The surface our binder covers is a helix and a strand, with the loops beside them, on a bacterial protein containing a polymerase nucleotidyl transferase domain.

Here is the target: MIKVQGLEDYCLKDIQTVVLSHIDHLRESFHFEDLDFSIKAIVPFGSRVAGLSSKKSDLDVKIEYTGKAREDDLLNALNDKKTSLKIENIRVDFYPEKHKTVSLES

And here is the starting minibinder, 71 residues long: NDDMYIEIEVKNYPRRREIEVWAYGARSPESRQFALDLGRDLARRTGYTAVVYIDRNGKGFDEVRIEPNDQ

A model of the two together, with the target as the first chain:
């Protein structure tokens, strides 16, 4: 069970629901329609999960996905300065990680 | 079209959670409706009360509260 320092009243599912809702909004509103990605997992990590955070630490959230979108394009889109997500005044930073799929070499 | 900026913040209170949607620079009716639709969608998805704050051209915010069961 993942516990997030500073958000102990939130279970993992609560955090995942908020994050997914936010990303779905970004996809529809901020030119994400051309990015081909399907979210497979939303995983908090970093100092707040390792028990090493300060009160000023952000919450790092890994976004595991499949699809054609490049990680750096998705990184820039998810962390665009025109939008932000906070949970209890803690800023959430997103880190996409592309899953390798079994591919048919074409 | 607008220079709209959206900030979403989840707040935890003793007996409930709220999800705030701050729509800075939402000047057009379309941008304002978008913020309201987002609040409605977030309320439905999370089960939290959504509180949508719509910018009045820098002169404060209009507040709209949306419950998860509202249509």
């Amino acid at each position: 069970m993942i516990k997030v320092q500073g958000l102990e009243d939130y279970c993992l599912k609560d955090i995942q629901t908020v994050v997914l809702s936010h990303i779905d909004h970004l996809r529809e509103s901020f030119h994400f329609e051309d990015l081909d990605f399907s979210i497979k997992a939303i995983v908090p990590f970093g100092s707040r999960v390792a028990g090493l955070s300060s009160k000023k630490s952000d919450l790092d959230v890994k976004i595991e996905y499949t699809g054609k979108a490049r990680e750096d394009d998705l990184l820039n889109a998810l962390n665009d300065k025109k939008t932000s997500l906070k949970i209890e005044n803690i800023r959430v930073d997103f880190y996409p990680e592309k899953h390798k799929t079994v591919s048919l070499e074409s | 079209n607008d220079d709209m900026y959206i900030e979403i913040e989840v707040k935890n209170y003793p007996r409930r959670r709220e999800i705030e949607v701050w729509a800075y620079g939402a000047r057009s009716p379309e941008s304002r409706q978008f913020a309201l639709d987002l609040g409605r969608d977030l309320a439905r998805r999370t089960g939290y009360t959504a509180v949508v704050y719509i910018d009045r051209n820098g002169k404060g915010f209009d507040e709209v509260r949306i419950e998860p069961n509202d249509q």

Every structure and outcome we will see is computed, and no affinity has been measured. Each candidate adds mutations to the parent, the best design so far, and replaces it only by improving on it. We begin with a parent that has no reliable modelled placement on the target.

## Candidate 1

We start with L38->F + L42->E + R45->T, all in the binder's helix, where we have no dependable contacts to describe. The modelled interaction gets weaker. This candidate has no reliable placement either, so contacts cannot tell us why.

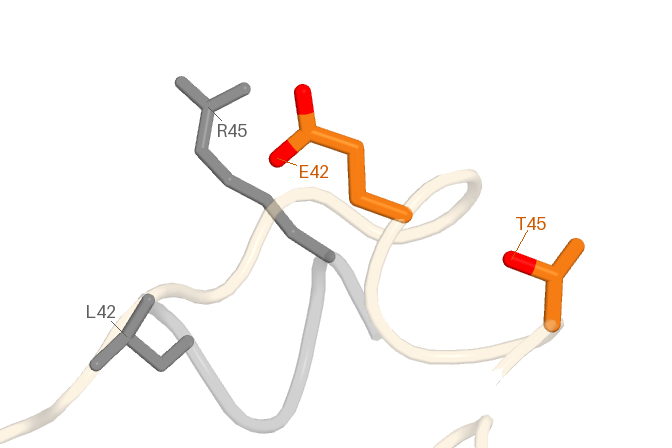
R45->T and L42->E, with the old binder overlaid on the new pose, follow our colours of gray for old side chains, orange for new and blue for target residues, though none of those is near enough to draw. The close-ups each come from a single predicted structure, whose polar contacts are dashed; only those that persist from model to model count as bonds in the text.

## Candidate 2

V51->T puts a hydroxyl on the binder's third strand, at a position with no known partner. Predicted affinity is essentially unchanged, and the binding mode stays uncertain.

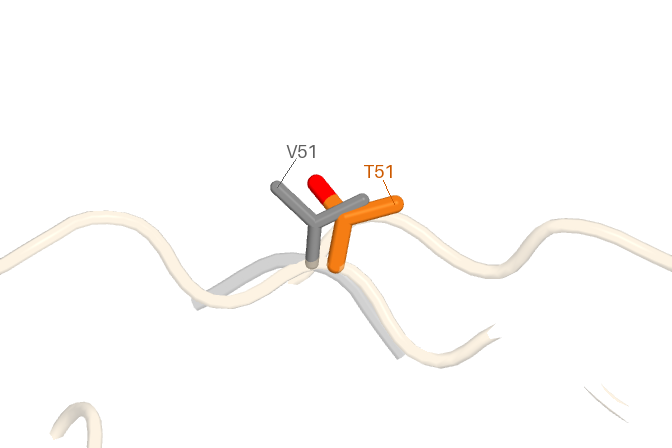
V51->T is shown with no target residue close enough to draw.

## Candidate 3

F34->Y adds a hydroxyl to a helix ring whose contacts are likewise unknown. It is predicted to be tolerated, though with the binder still unplaced, that tells us little.

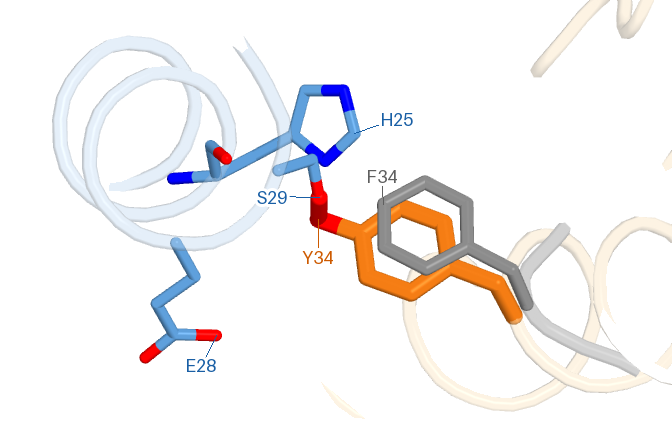
F34->Y is shown with target H25, E28 and S29.

## Candidate 4

On the second strand, R17->K exchanges one positive residue for another, again without established contacts. The modelled interaction holds about level, and no convincing placement emerges.

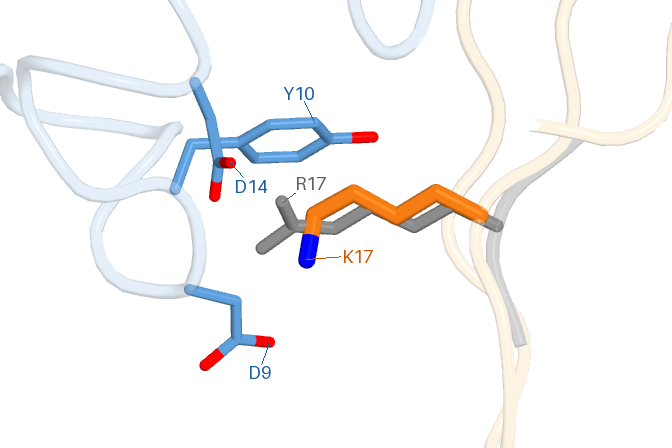
R17->K appears with target D9, Y10 and D14.

## Candidate 5

Y5->D + L38->I + L42->Y alters a loop residue and two helix residues, none with a defined partner. We expect about the same affinity, and the docking remains unresolved.

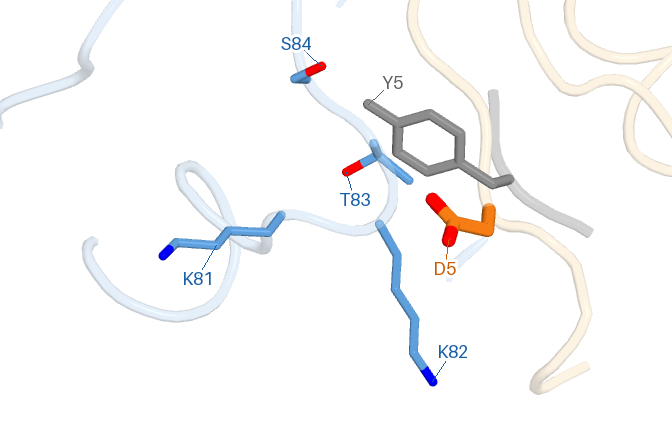
Y5->D is shown with target K81, K82, T83 and S84.

## Candidate 6

L38->F + Y48->F + V51->T changes the helix, a loop and the third strand of our still unplaced parent. The modelled interaction gets much stronger, and this becomes the parent.

The binder now docks convincingly, with F38 against S21 and H22 of the target helix. F48 and T51 make no consistent target contact, and V51->T alone changed little. The ring at 38 is a plausible anchor, but it arrives in company, and it did not rescue candidate 1.

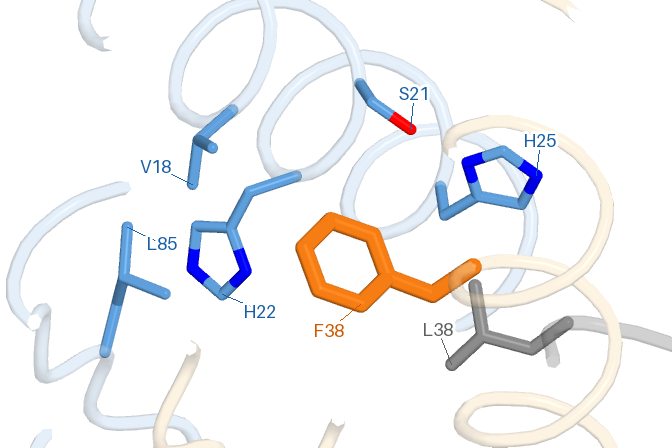
L38->F is shown with target V18, S21, H22, H25 and L85.

## Candidate 7

D37->N removes the charge from a helix residue that shares a backbone hydrogen bond with target H25. This is predicted to be severely damaging, and the reliable placement disappears. Asparagine could keep a backbone bond, so the charge may matter, but the contacts do not settle it.

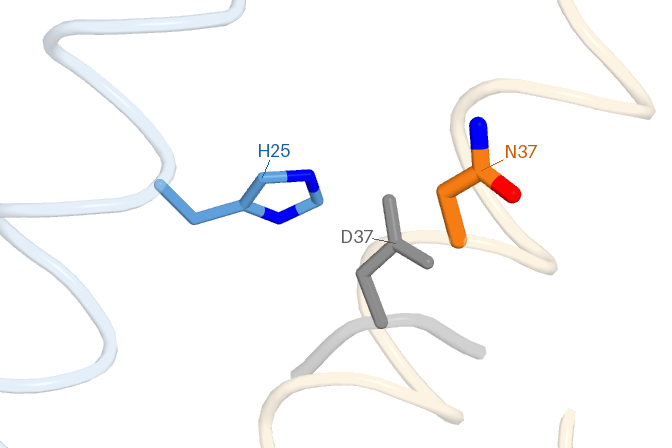
D37->N appears with target H25.

## Candidate 8

P14->A replaces a loop proline that only grazes target D9 and D14. We expect a far weaker binder, and the model can no longer place it. Such light contact hardly explains that; perhaps proline's rigidity holds the loop in shape.

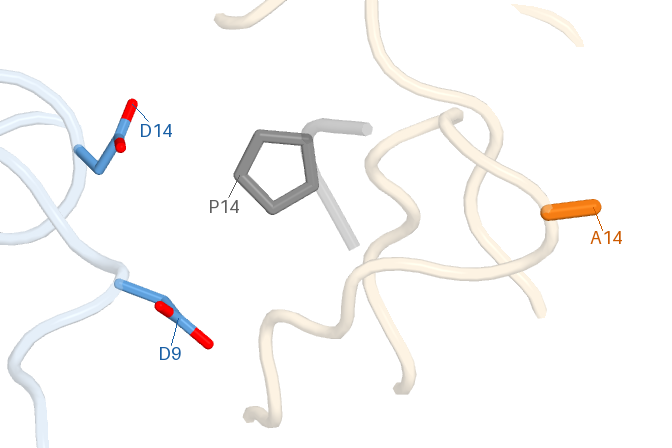
P14->A, overlaid on the parent's pose, is shown with target D9 and D14.

## Candidate 9

Y5->A trims a loop tyrosine resting on target K82. The modelled interaction gets much weaker. Alanine still touches K82, but presumably covers less of lysine's long hydrocarbon chain. Candidate 5 lost this ring without apparent cost, but its parent had no settled interface to lose.

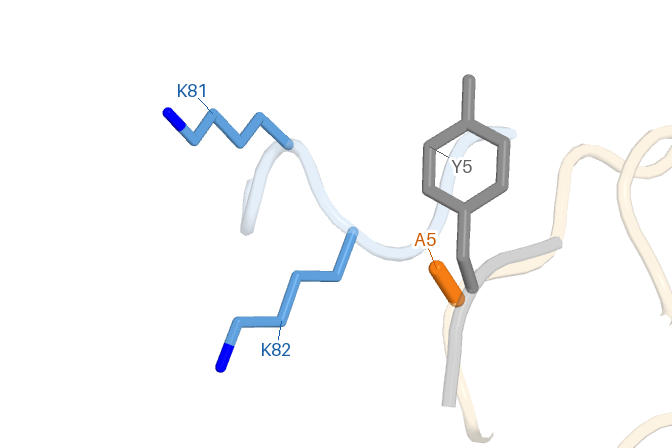
Y5->A is shown with target K81 and K82.

## Candidate 10

Now consider I6->M + E9->Y + F34->L. On the binder's first strand, I6 pairs backbone to backbone with target K82 and S84, while E9 lies against K86 and hydrogen bonds to the backbone of N89. F34 rests on target H25, L26 and S29.

The combination is expected to reduce affinity sharply, and the docking becomes unreliable. Both the strand and the helix are altered, so we cannot single out a cause.

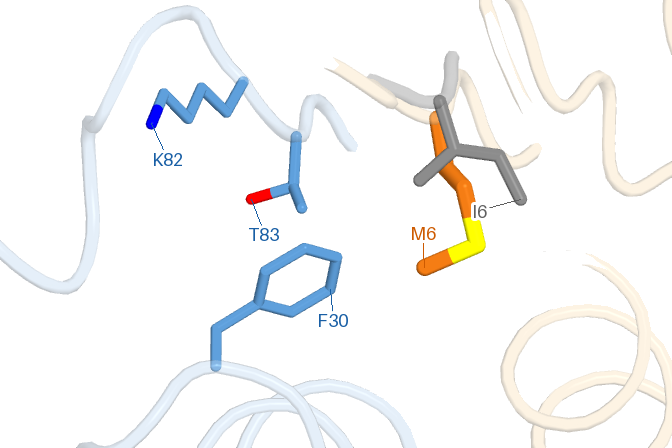
I6->M appears with target F30, K82 and T83.

## Candidate 11

L42->V shortens a helix side chain that sits against target T17 and V18. This is expected to be a weaker binder.

V42 merely brushes target S21. Elsewhere, binder F34 reaches F30 and R45 hydrogen bonds to S21, but D41 comes close to target D24, putting negative charges together. Valine probably lacks the reach to fill leucine's place, and repulsion may add to the cost.

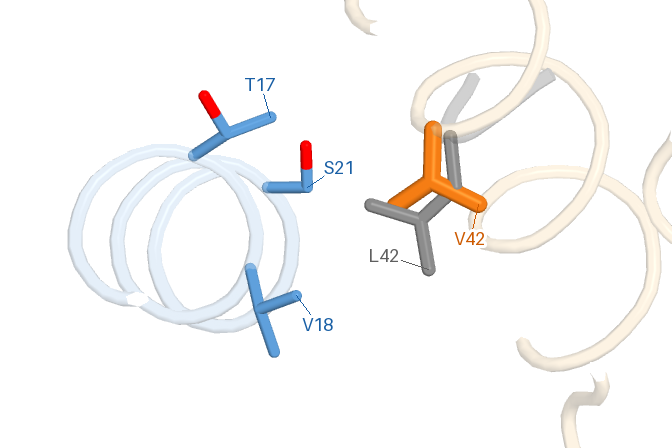
L42->V is shown with target T17, V18 and S21.

## Candidate 12

K11->F replaces a first-strand lysine lying against target E88. The prediction is a heavy loss of affinity, with no dependable placement. A flexible, positive side chain likely suits that acidic neighbour better than a nonpolar ring.

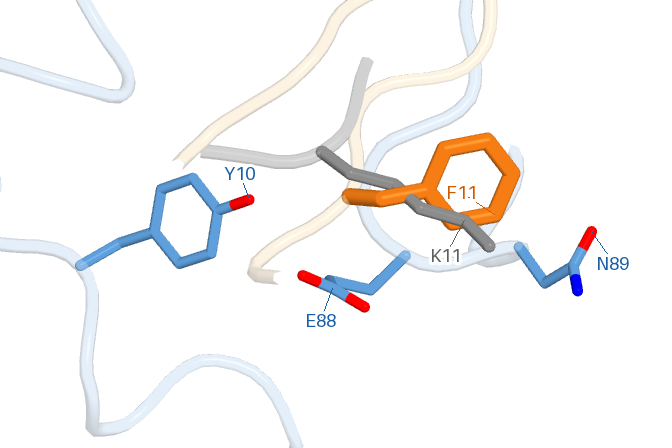
K11->F appears with target Y10, E88 and N89.

## Candidate 13

We return to F34->Y, now with the ring resting on target H25, L26 and S29. The modelled interaction gets weaker.

Tyrosine keeps those contacts and adds hydrogen bonds to target H22, including its backbone. Those bonds may not repay the cost of taking the hydroxyl out of water, a cost that need not show in the unplaced candidate 3.

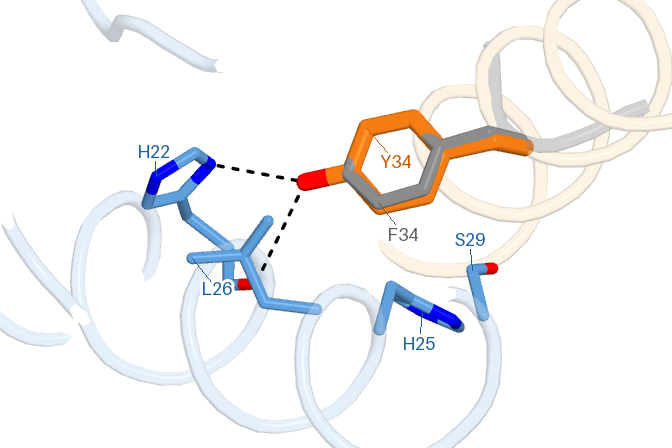
F34->Y is shown with target H22, H25, L26 and S29.

## Candidate 14

D2->E + E9->Y + D41->L touches three regions. Loop residue D2 has no consistent partner, E9 meets target K86 and N89, and helix residue D41 hydrogen bonds to target S21 and leans on H25.

The set is predicted to be highly damaging, and the placement is lost. Removing hydrogen-bonding carboxylates could explain it. E9->Y also featured in candidate 10, but we have not seen it alone.

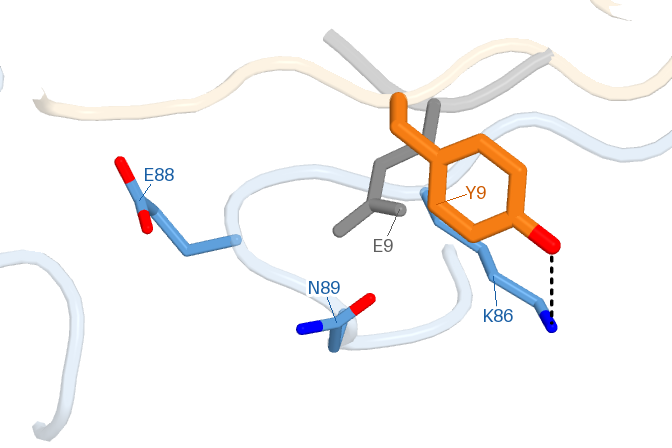
E9->Y appears with target K86, E88 and N89.

## Candidate 15

F38->L restores the original leucine where the ring meets target S21 and H22. Predicted affinity falls steeply, and the binder no longer docks reliably.

This isolates position 38: without the ring, candidate 6's other mutations are insufficient. A broad, flat face probably fits this patch better than a branched chain, consistent with isoleucine bringing no gain in candidate 5.

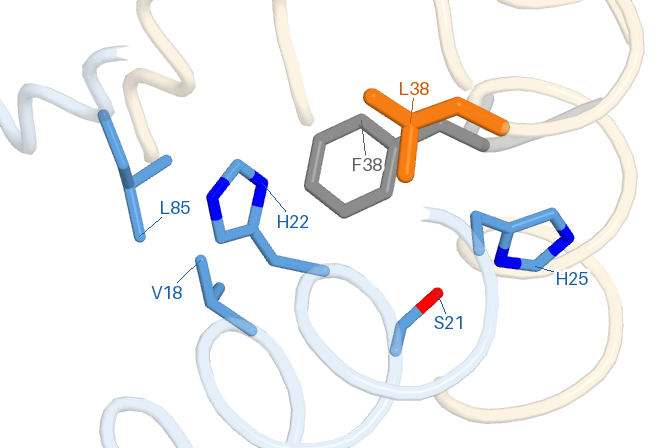
F38->L, overlaid on the parent's pose, is shown with target V18, S21, H22, H25 and L85.

## Candidate 16

N12->I changes a first-strand asparagine that rests on target Y10 and shares backbone hydrogen bonds with Y10 and E88. It is expected to enhance affinity, and we carry it forward.

I12 keeps the bond to Y10, loses the one to E88, and lies against both Y10 and D14. Elsewhere, binder D2 gains a salt bridge to K82 and E9 touches E88, while E7 loses its salt bridge to K86. Isoleucine favors strands and offers nonpolar surface to the tyrosine ring; either could explain the gain.

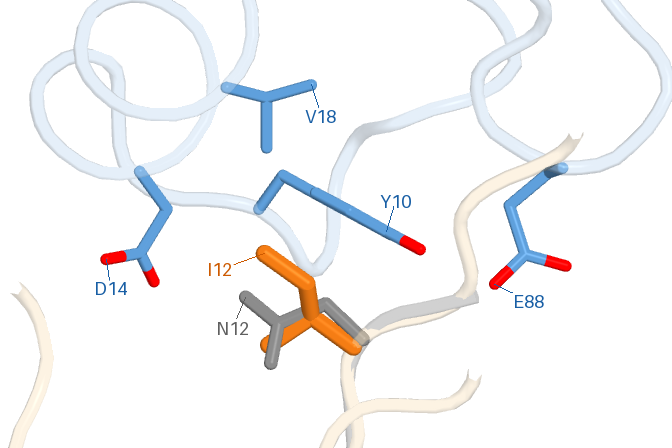
N12->I is shown with target Y10, D14, V18 and E88.

## Candidate 17

M4->F replaces a loop methionine touching target F30. The change is predicted to be advantageous, giving us a new parent.

F4 keeps F30 and also reaches target S29 and T83, although binder D2's salt bridge to K82 disappears. The ring probably fills the space between the target's helix and strand more fully.

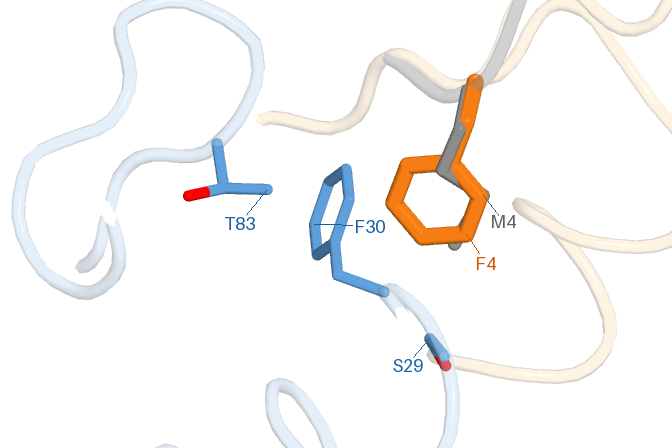
M4->F appears with target S29, F30 and T83.

## Candidate 18

R45->Y replaces a helix arginine that lies along target T17, L20 and S21 and forms a salt bridge with D24. We expect a weaker binder.

Tyrosine retains T17 and S21 but loses L20 and the salt bridge. Arginine's long chain and positive tip seem to suit this site, though candidate 1, which also removed them, cannot confirm that.

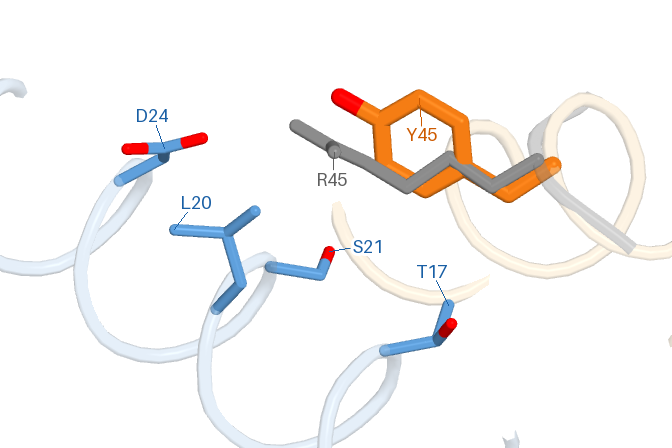
R45->Y is shown with target T17, L20, S21 and D24.

## What this target wants

Our best design is candidate 17, carrying M4->F + N12->I + L38->F + Y48->F + V51->T. It docks with confidence and is expected to be a much stronger binder than the start.

Its sequence is: NDDFYIEIEVKIYPRRREIEVWAYGARSPESRQFALDFGRDLARRTGFTATVYIDRNGKGFDEVRIEPNDQ

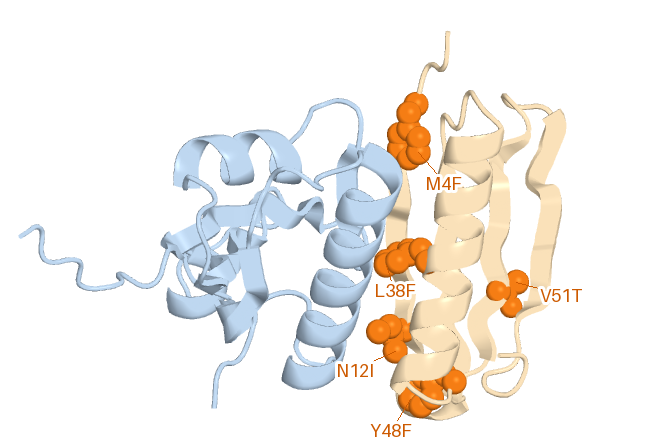
The final complex has the target in pale blue, the binder in pale orange and the side chains changed from the start as orange spheres.

The predictions favor a binder that grips both the target's strand and its helix. Binder I6, I8 and V10 pair their backbones with the target from K82 to E88. Around that pairing, the models prefer rings at 4 and 5, against target F30 and K82, a positive residue at 11 beside E88, and nonpolar isoleucine at 12 against Y10.

Along the target helix, they favor phenylalanine at binder 34 and especially 38, leucine's reach at 42, and arginine at 45 to meet D24. Binder E9 and D41 supply hydrogen bonds, though neither is tested alone.

The predictions argue against shrinking the side chains at 5, 38 and 42, adding a hydroxyl at 34, or trading the positive charges at 11 and 45 for rings. They also favor leaving P14 and D37 in place, even though neither makes a steady target contact in the final model.